The starting design is a nanobody that sits against the strands and adjoining loops of its target, a DUF4864 domain-containing protein from Sphingomonadales. All structures and outcomes here are computed predictions rather than measurements, and real binding may differ.

The target: MPGPNYHGNGSAIAVPGAPDISGLDDAQIDVMFDEAVARARPGEGKQAICVGLQGLADGAVKDAPERTIRRLAELLRLPAFPASQCRADATPFVTATKAEAILYTVRVESRDRKGVLTFWATAVFGNLGAHGMQFRLIRQAGRWVPEPTGLSVLS

The starting nanobody, numbered sequentially rather than by an antibody scheme: QLQLVESGGGLVQAGGSMRLSCAASGFGFILEIGWHRQAPGKQRELVAKIEYDKPSYDDSVKGRFTISRDNTKNTVYLQMNSLKVEDTAVYYCAATVLGIGESKTYWGQGTQVTVSS

Modelled complex:
């Protein structure tokens, strides 16, 4: 059920044909989006969050799973929207209300010979304001752990 | 306003060097940025780009051209050494910006590079 800050259209977000999160469980997805939030938490001027998955082939942002959007809305205590309800080619905002937003995205990039995933976690918050970091997703002691690769982007 | 502004072009003798600059403003998150060129009567071709932190080059310029990025100035540079007459072209800065549903590529106005023998 949607939380009090969830403002998606209520439709399930289809996974088949989406950015490469097929076969990942909720715990893996949660770790990746926690790393996006860690890049930048919303400042006082942010009235909303937008949540998306960045495509491997085209780089375009599509809707994150409904569960993820609800989880981040609860975690950050802000209205949360699927990326399709936002604009982000400059400072992100919610299209319908023009509320200033921060956009969180994850891009699953590759898998090595051992099956270890590499992903980018990114927060986009302003004009030339974005922080992205690349991580490997490691299984340690029954938990999923993000291990930085050393690559990052500040924009 | 989203803008890419090139500078640094001009006339240079073969064997010489030149540095192009591209200043980006107004963009949220640039996925890749780089340089394309178009010689008279030819199609526009990729010269060099930076995708996240990874530079890549067309084979015809490897070892002679170096692309770099100064994040503090949001500026991308193309250092061109050992220039050949065949490098003569209009050089365009291009940036692919993260977009909802579809990423978009933006282009500068271009700067002429002319290499004389």
């Amino acid at each position: 059920m949607p939380g009090p800050n969830y403002h998606g259209n209520g439709s399930a977000i289809a996974v088949p044909g989406a950015p490469d999160i097929s076969g990942l469980d909720d715990a893996q997805i949660d770790v990746m989006f926690d790393e996006a939030v860690a890049r930048a938490r919303p400042g006082e001027g942010k009235q909303a969050i937008c949540v998306g998955l960045q495509g491997l082939a085209d780089g375009a942002v599509k809707d994150a799973p409904e569960r993820t959007i609800r989880r981040l809305a609860e975690l950050l205590r802000l209205p949360a929207f699927p990326a399709s309800q936002c604009r982000a080619d400059a400072t992100p905002f919610v299209t319908a209300t023009k509320a200033e937003a921060i956009l969180y995205t994850v891009r699953v990039e590759s898998r090595d010979r051992k099956g270890v995933l590499t992903f980018w976690a990114t927060a986009v918050f302003g004009n030339l304001g974005a922080h992205g970091m690349q991580f490997r997703l490691i299984r340690q002691a029954g938990r999923w752990v993000p291990e930085p690769t050393g690559l990052s982007v500040l924009s | 306003q989203l803008q890419l502004v090139e500078s640094g072009g001009g006339l240079v003798q073969a064997g010489g060097s030149m540095r192009l600059s591209c200043a980006a403003s107004g963009f949220g998150f640039i996925l890749e940025i780089g340089w394309h060129r178009q010689a008279p009567g030819k199609q526009r071709e990729l010269v060099a780009k930076i995708e996240y932190d990874k530079p890549s080059y067309d084979d015809s310029v490897k070892g002679r051209f170096t692309i770099s990025r100064d994040n503090t100035k949001n500026t991308v540079y193309l250092q061109m050494n050992s220039l050949k007459v065949e490098d003569t072209a209009v050089y365009y800065c291009a940036a692919t910006v993260l977009g909802i549903g579809e990423s978009k590529t933006y282009w500068g106005q271009g700067t002429q590079v002319t290499v004389s023998s």

In the binder's CDR1 loop, Phe29 rests on target Thr122, Val124, Ala130, Val153 and Ser155. In CDR2, Tyr52 hydrogen-bonds to target Gln54 and Arg107 and lies against Trp120 and Val153. In CDR3, Gly99 and Gly101 pair their backbones with that of target Val61, while the binder's Leu98 and Ile100 pack around it.

## Position 31

What does tyrosine in place of Leu31 do? The leucine rests on target Gly59.

The modelled interaction gets stronger. Tyrosine touches the same glycine, so the contacts don't explain the gain. This variant becomes the parent, the design on which further substitutions are made.

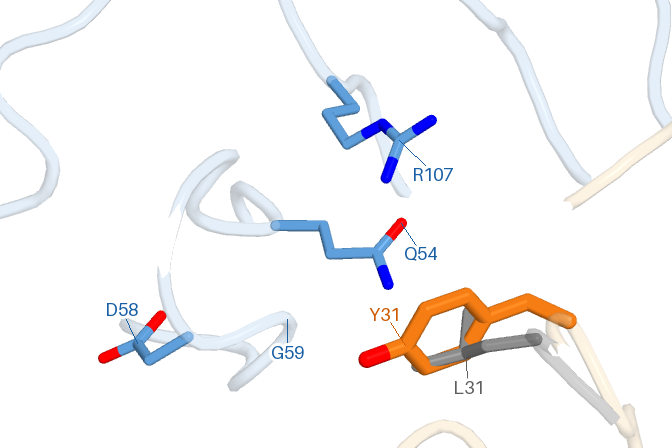
Tyrosine (orange) in place of Leu31 (gray), with target Gln54, Asp58, Gly59 and Arg107 in blue. The close-ups each come from a single predicted structure, whose polar contacts are dashed; only those that persist from model to model count as bonds in the text.

## Positions 52 and 98

What about tryptophan in place of Tyr52, with phenylalanine in place of Leu98? The tyrosine hydrogen-bonds to target Gln54 and contacts Arg107, Trp120 and Val153; the leucine meets target Val61.

Predicted binding is far weaker, and no reliable placement emerges. Either larger side chain might crowd the interface.

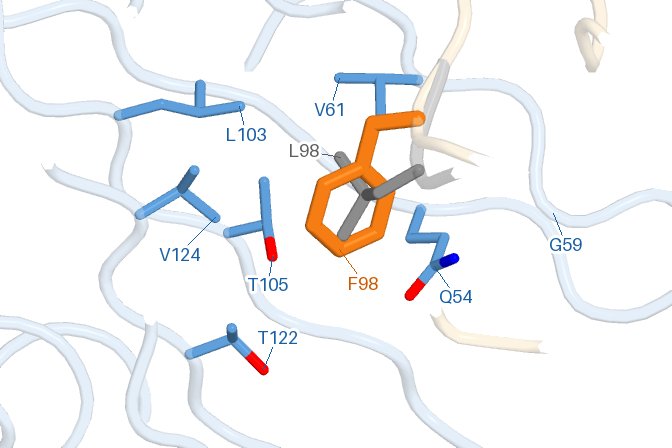
Phenylalanine in place of Leu98, near target Gln54, Val61 and Leu103.

## Position 29

How does leucine in place of Phe29 fare? The parent's ring covers target Thr122, Val124, Ala130 and Val153.

The variant underperforms in silico. Leucine keeps the threonine and alanine but misses both valines, probably because it cannot span this largely nonpolar patch.

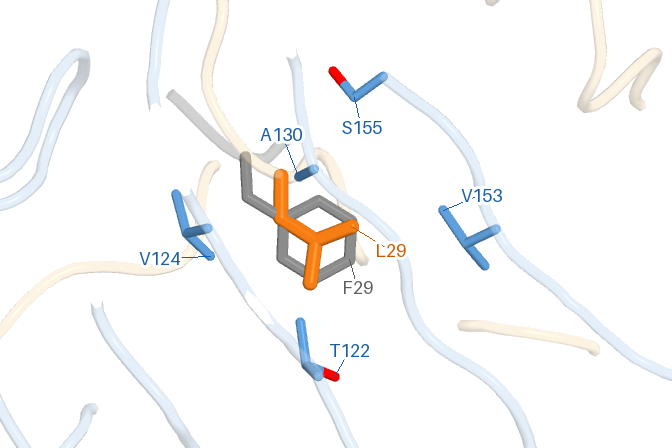
Leucine in place of Phe29, with target Thr122, Val124, Ala130 and Val153.

## Positions 51 and 52

What follows from methionine in place of Glu51 and phenylalanine in place of Tyr52? The glutamate forms a salt bridge with target Arg107, and the tyrosine bonds to target Gln54.

The modelled interaction weakens. Methionine only grazes the arginine, while phenylalanine preserves the ring's packing without the hydrogen bond. Either polar loss could be responsible.

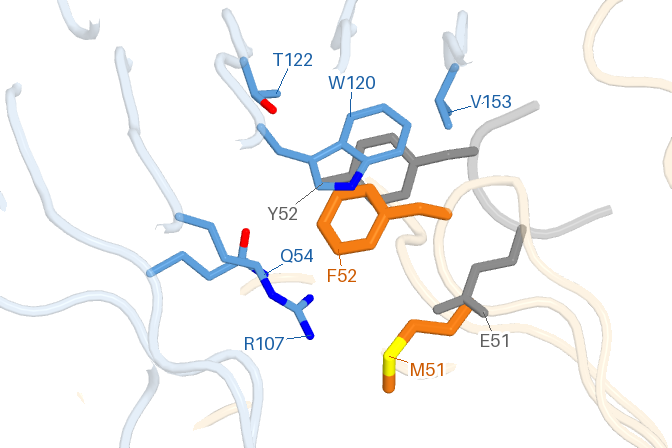
Methionine and phenylalanine in place of Glu51 and Tyr52, near target Gln54, Arg107 and Trp120.

## Positions 26 and 53

What happens with isoleucine in place of Gly26 and alanine in place of Asp53? The glycine's backbone bonds to target Asn127; the aspartate lies against target Leu151.

This variant outperforms the parent in silico and replaces it. Ile26 brushes target Leu128, and Ala53 settles on target Trp120. Binder Gly28 gains a hydrogen bond to target Asn127, though binder Phe27 loses its backbone bond to target Leu128. Alanine may suit its hydrophobic surroundings better than a charge does, but neither substitution is tested alone.

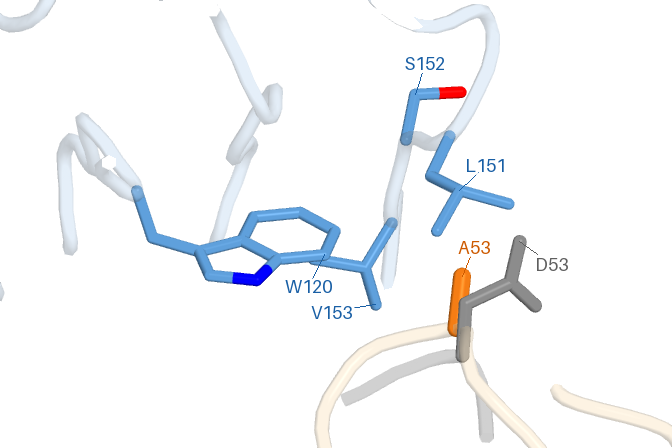
Alanine in place of Asp53, beside target Trp120 and Leu151.

## Position 26

Does tyrosine in place of Ile26 matter? The isoleucine only skims target Leu128.

Predicted binding is about the same, and the parent stays. Tyrosine just reaches target Asn127, to which binder Gly28 loses a hydrogen bond. Both side chains seem peripheral.

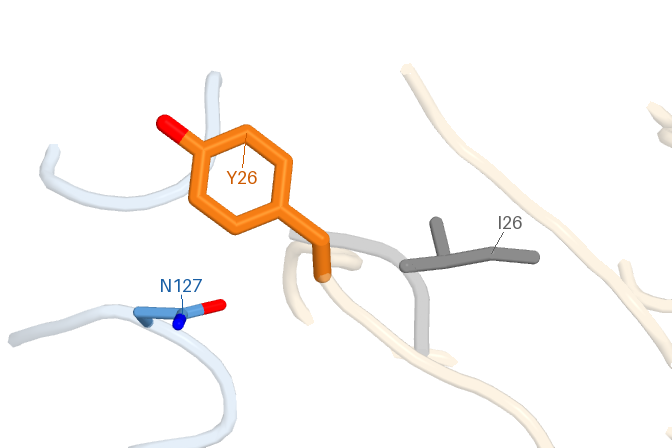
Tyrosine in place of Ile26 near target Asn127, with the parent overlaid on the new pose.

## Position 28

What comes of leucine in place of Gly28? The glycine hydrogen-bonds through its backbone to target Asn127.

The modelled interaction gets weaker. Leucine leans on target Ala90 instead, suggesting that a side chain here disturbs the backbone's approach to the asparagine.

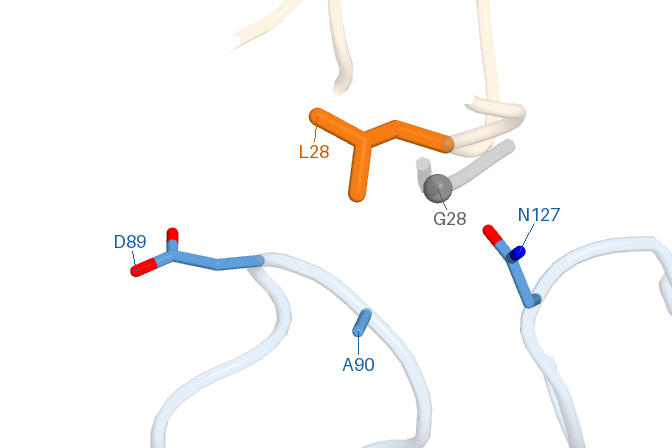
Leucine in place of Gly28, with target Asp89, Ala90 and Asn127.

## Position 103

How about aspartate in place of Ser103? The serine hydrogen-bonds to the backbone of target Gly59.

Predicted binding is weaker. The bond disappears, leaving faint contact with target Asp58, Gly59 and Ala60. Aspartate lacks serine's hydrogen-bond donor, and the nearby target aspartate may repel it.

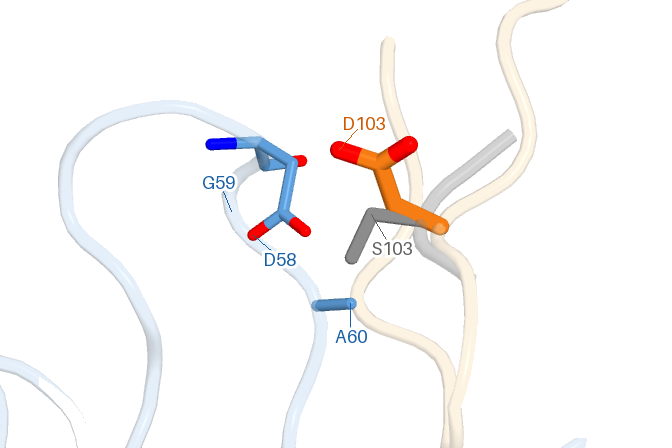
Aspartate in place of Ser103, beside target Asp58, Gly59 and Ala60.

## Positions 31 and 52

What do glycine in place of Tyr31 and leucine in place of Tyr52 do? Tyr31 now lightly touches target Gln54, Gly59 and Arg107, while binder Tyr52 bonds to that glutamine and packs against target Arg107, Trp120 and Val153.

The variant underperforms badly in silico, with no dependable pose to inspect. Losing Tyr52's ring and hydroxyl is a plausible cause, though glycine could also loosen CDR1.

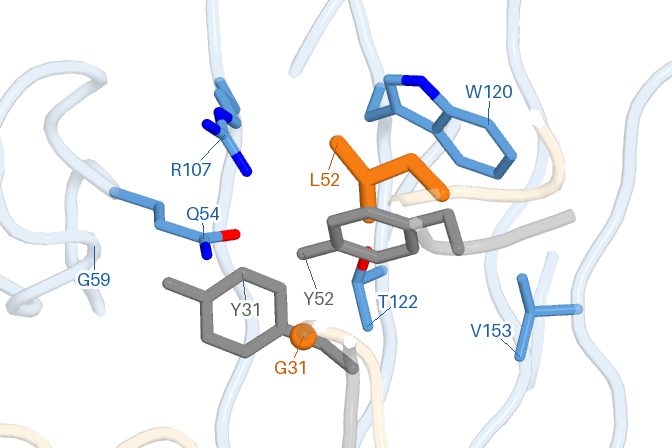
Glycine and leucine in place of Tyr31 and Tyr52, near target Gln54, Arg107 and Trp120.

## Positions 53 and 103

How does glycine in place of Ala53 combine with aspartate in place of Ser103? The alanine touches target Trp120; the serine bonds to target Gly59.

Predicted binding is much weaker, and the nanobody's placement becomes uncertain. Since the aspartate alone costs less, removing alanine's methyl group probably adds to the damage.

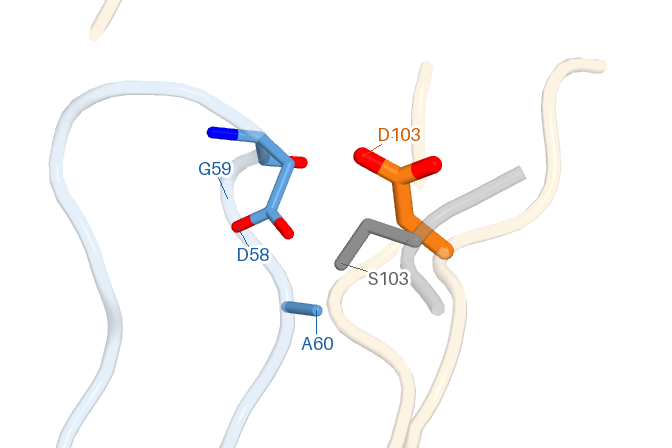
Aspartate in place of Ser103, with target Asp58, Gly59 and Ala60.

## Position 98

What is the effect of tyrosine in place of Leu98? The leucine sits against target Gln54 and Val61.

The modelled interaction gets far weaker. Yet tyrosine keeps both partners, adds target Leu103 and Val124, and hydrogen-bonds to target Thr105. Those contacts don't explain the loss. Its bulk may shift the binder, whose Glu51 loses packing with target Arg107.

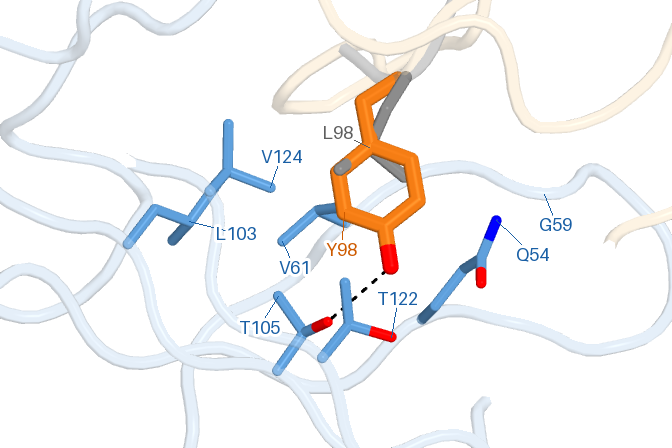
Tyrosine in place of Leu98, among target Gln54, Val61, Leu103, Thr105 and Val124.

## Positions 28 and 103

What about serine in place of Gly28 and tyrosine in place of Ser103? The originals hydrogen-bond to target Asn127 and Gly59, respectively.

In silico, the variant falls far below the parent. Ser28 bonds to the backbone of target Asp89 instead, and Tyr103 rests on target Asp58. These contacts apparently cannot make up for the original bonds.

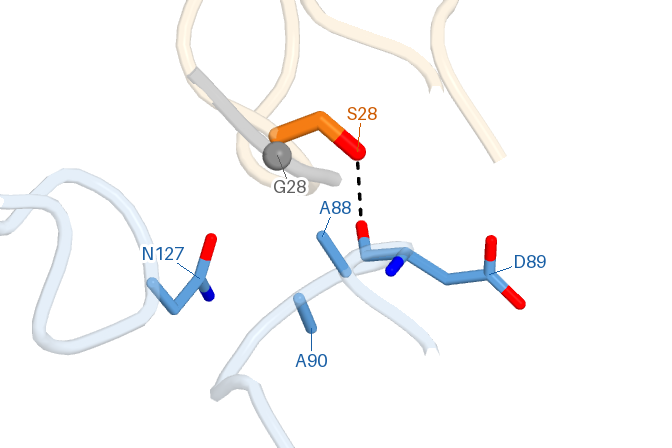
Serine in place of Gly28, near target Asp89 and Asn127.

## Positions 29 and 99

How do tyrosine in place of Phe29 and glutamine in place of Gly99 fare? The phenylalanine covers the patch around target Val124; the glycine pairs with target Val61.

Predicted binding is far weaker. Glutamine preserves the backbone pairing, but tyrosine retains only target Ala130. Its hydroxyl may suit the patch poorly, though the substitutions' effects cannot be separated.

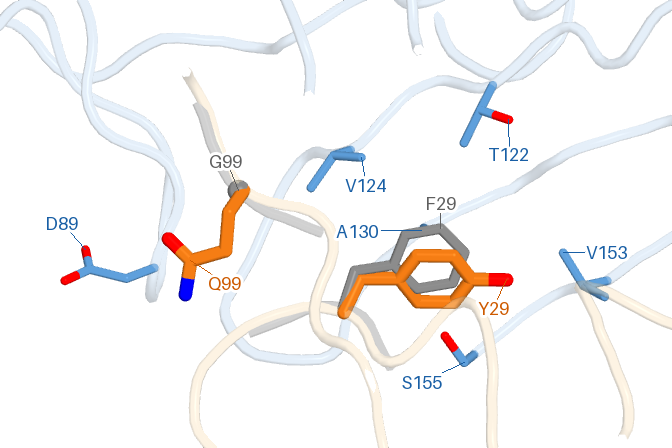
Tyrosine and glutamine in place of Phe29 and Gly99, with target Asp89, Val124 and Ala130.

## Position 99

What does leucine in place of Gly99 change? The glycine contributes a backbone bond to target Val61.

The modelled interaction holds roughly steady, so the parent is kept. Leucine retains the bond and adds contact with target Asp89, suggesting that the backbone does the work here.

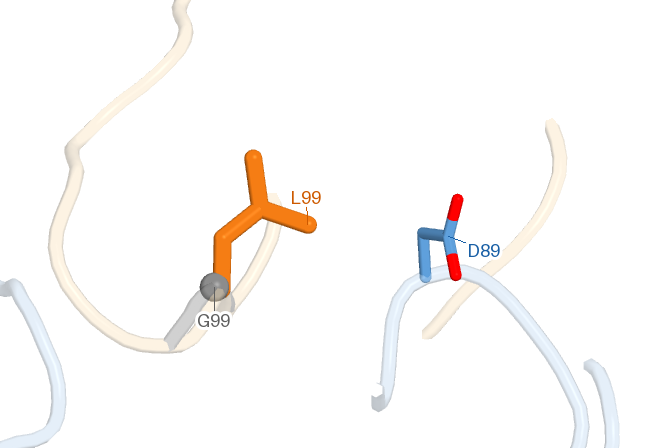
Leucine in place of Gly99, beside target Asp89.

## Positions 53 and 103 again

What if glycine in place of Ala53 comes with asparagine in place of Ser103? The parent's residues engage target Trp120 and Gly59, respectively.

The variant underperforms in silico. Asparagine bonds to the backbones of target Asp58 and Gly59, but glycine leaves the tryptophan and scarcely reaches target Val153. Lost packing may outweigh the added bonding.

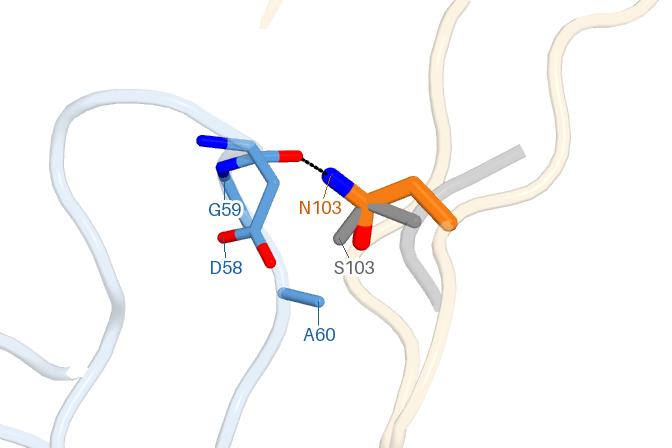
Asparagine in place of Ser103, with target Asp58, Gly59 and Ala60.

## Position 29 again

How does isoleucine in place of Phe29 compare? The ring lies across target Thr122, Val124, Ala130 and Val153.

The modelled interaction weakens sharply. Isoleucine contacts target Val124, Leu128 and Ala130, giving up Thr122 and Val153. As with leucine, a branched chain seems a poor stand-in for a broad, flat ring.

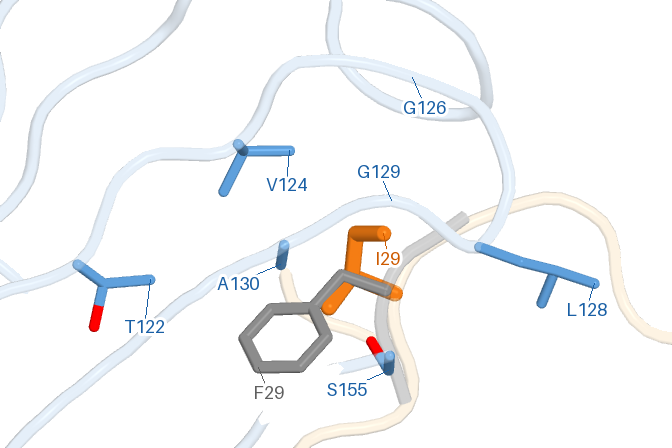
Isoleucine in place of Phe29, among target Thr122, Val124, Leu128 and Ala130.

## Positions 31 and 100

What happens with histidine in place of Tyr31 and phenylalanine in place of Ile100? The tyrosine makes only glancing contacts, while the isoleucine nestles among target Val61, Ala83, Arg87 and Ala88.

Predicted binding is much weaker, with no trustworthy arrangement of the complex. Phenylalanine may overfill isoleucine's site, but histidine could contribute too.

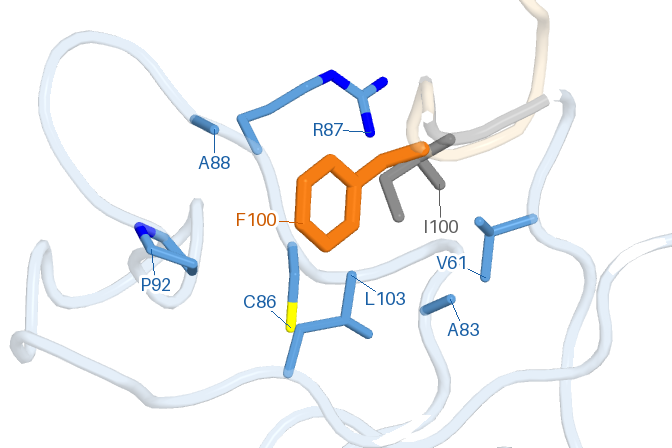
Phenylalanine in place of Ile100, with target Val61, Ala83, Arg87 and Ala88.

## Positions 53 and 56

What do glycine in place of Ala53 and threonine in place of Ser56 bring? The alanine meets target Trp120; the serine has no consistent target partner.

The modelled interaction gets weaker. Threonine likewise finds no partner, and glycine merely brushes target Leu151 and Ser152. The missing methyl group is again a suspect, though never removed on its own.

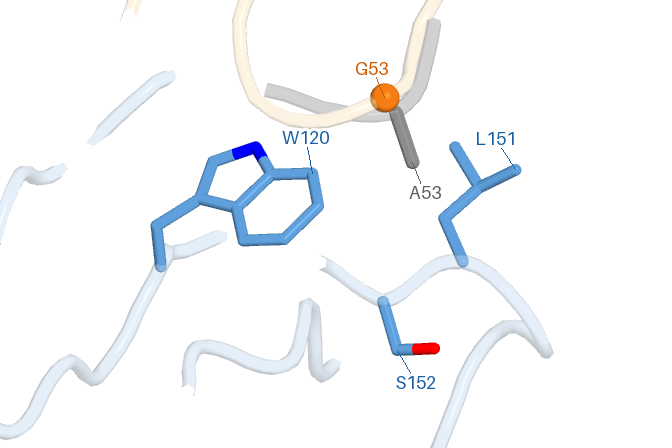
Glycine in place of Ala53, near target Trp120, Leu151 and Ser152.

## What this target wants

The best design carries tyrosine in place of Leu31, isoleucine in place of Gly26 and alanine in place of Asp53. It far outperforms the start in silico, and its interface is predicted with moderate confidence.

Its sequence: QLQLVESGGGLVQAGGSMRLSCAASIFGFIYEIGWHRQAPGKQRELVAKIEYAKPSYDDSVKGRFTISRDNTKNTVYLQMNSLKVEDTAVYYCAATVLGIGESKTYWGQGTQVTVSS

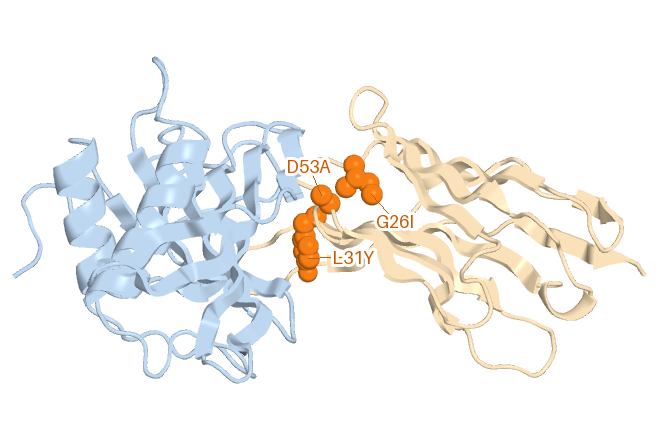
The final complex, with the target pale blue, the binder pale orange and side chains that differ from the start as orange spheres.

In CDR1, the predictions favor phenylalanine at 29, spanning target Thr122, Val124, Ala130 and Val153, and glycine at 28 for backbone bonding to target Asn127. Tyrosine beats leucine at 31 for unclear reasons, while 26 accepts isoleucine or tyrosine.

In CDR2, they favor glutamate at 51 opposite target Arg107, together with tyrosine at 52, whose ring packs while its hydroxyl reaches target Gln54. A small nonpolar residue at 53 appears to suit target Trp120. All the evidence for this loop comes from paired substitutions.

In CDR3, they favor backbone pairing from 99 and 101 to target Val61, aliphatic side chains at 98 and 100, and a small hydrogen-bond donor at 103. They argue against branched chains at 29, negative charge at 103 and aromatic bulk at 98, even when that bulk adds contacts.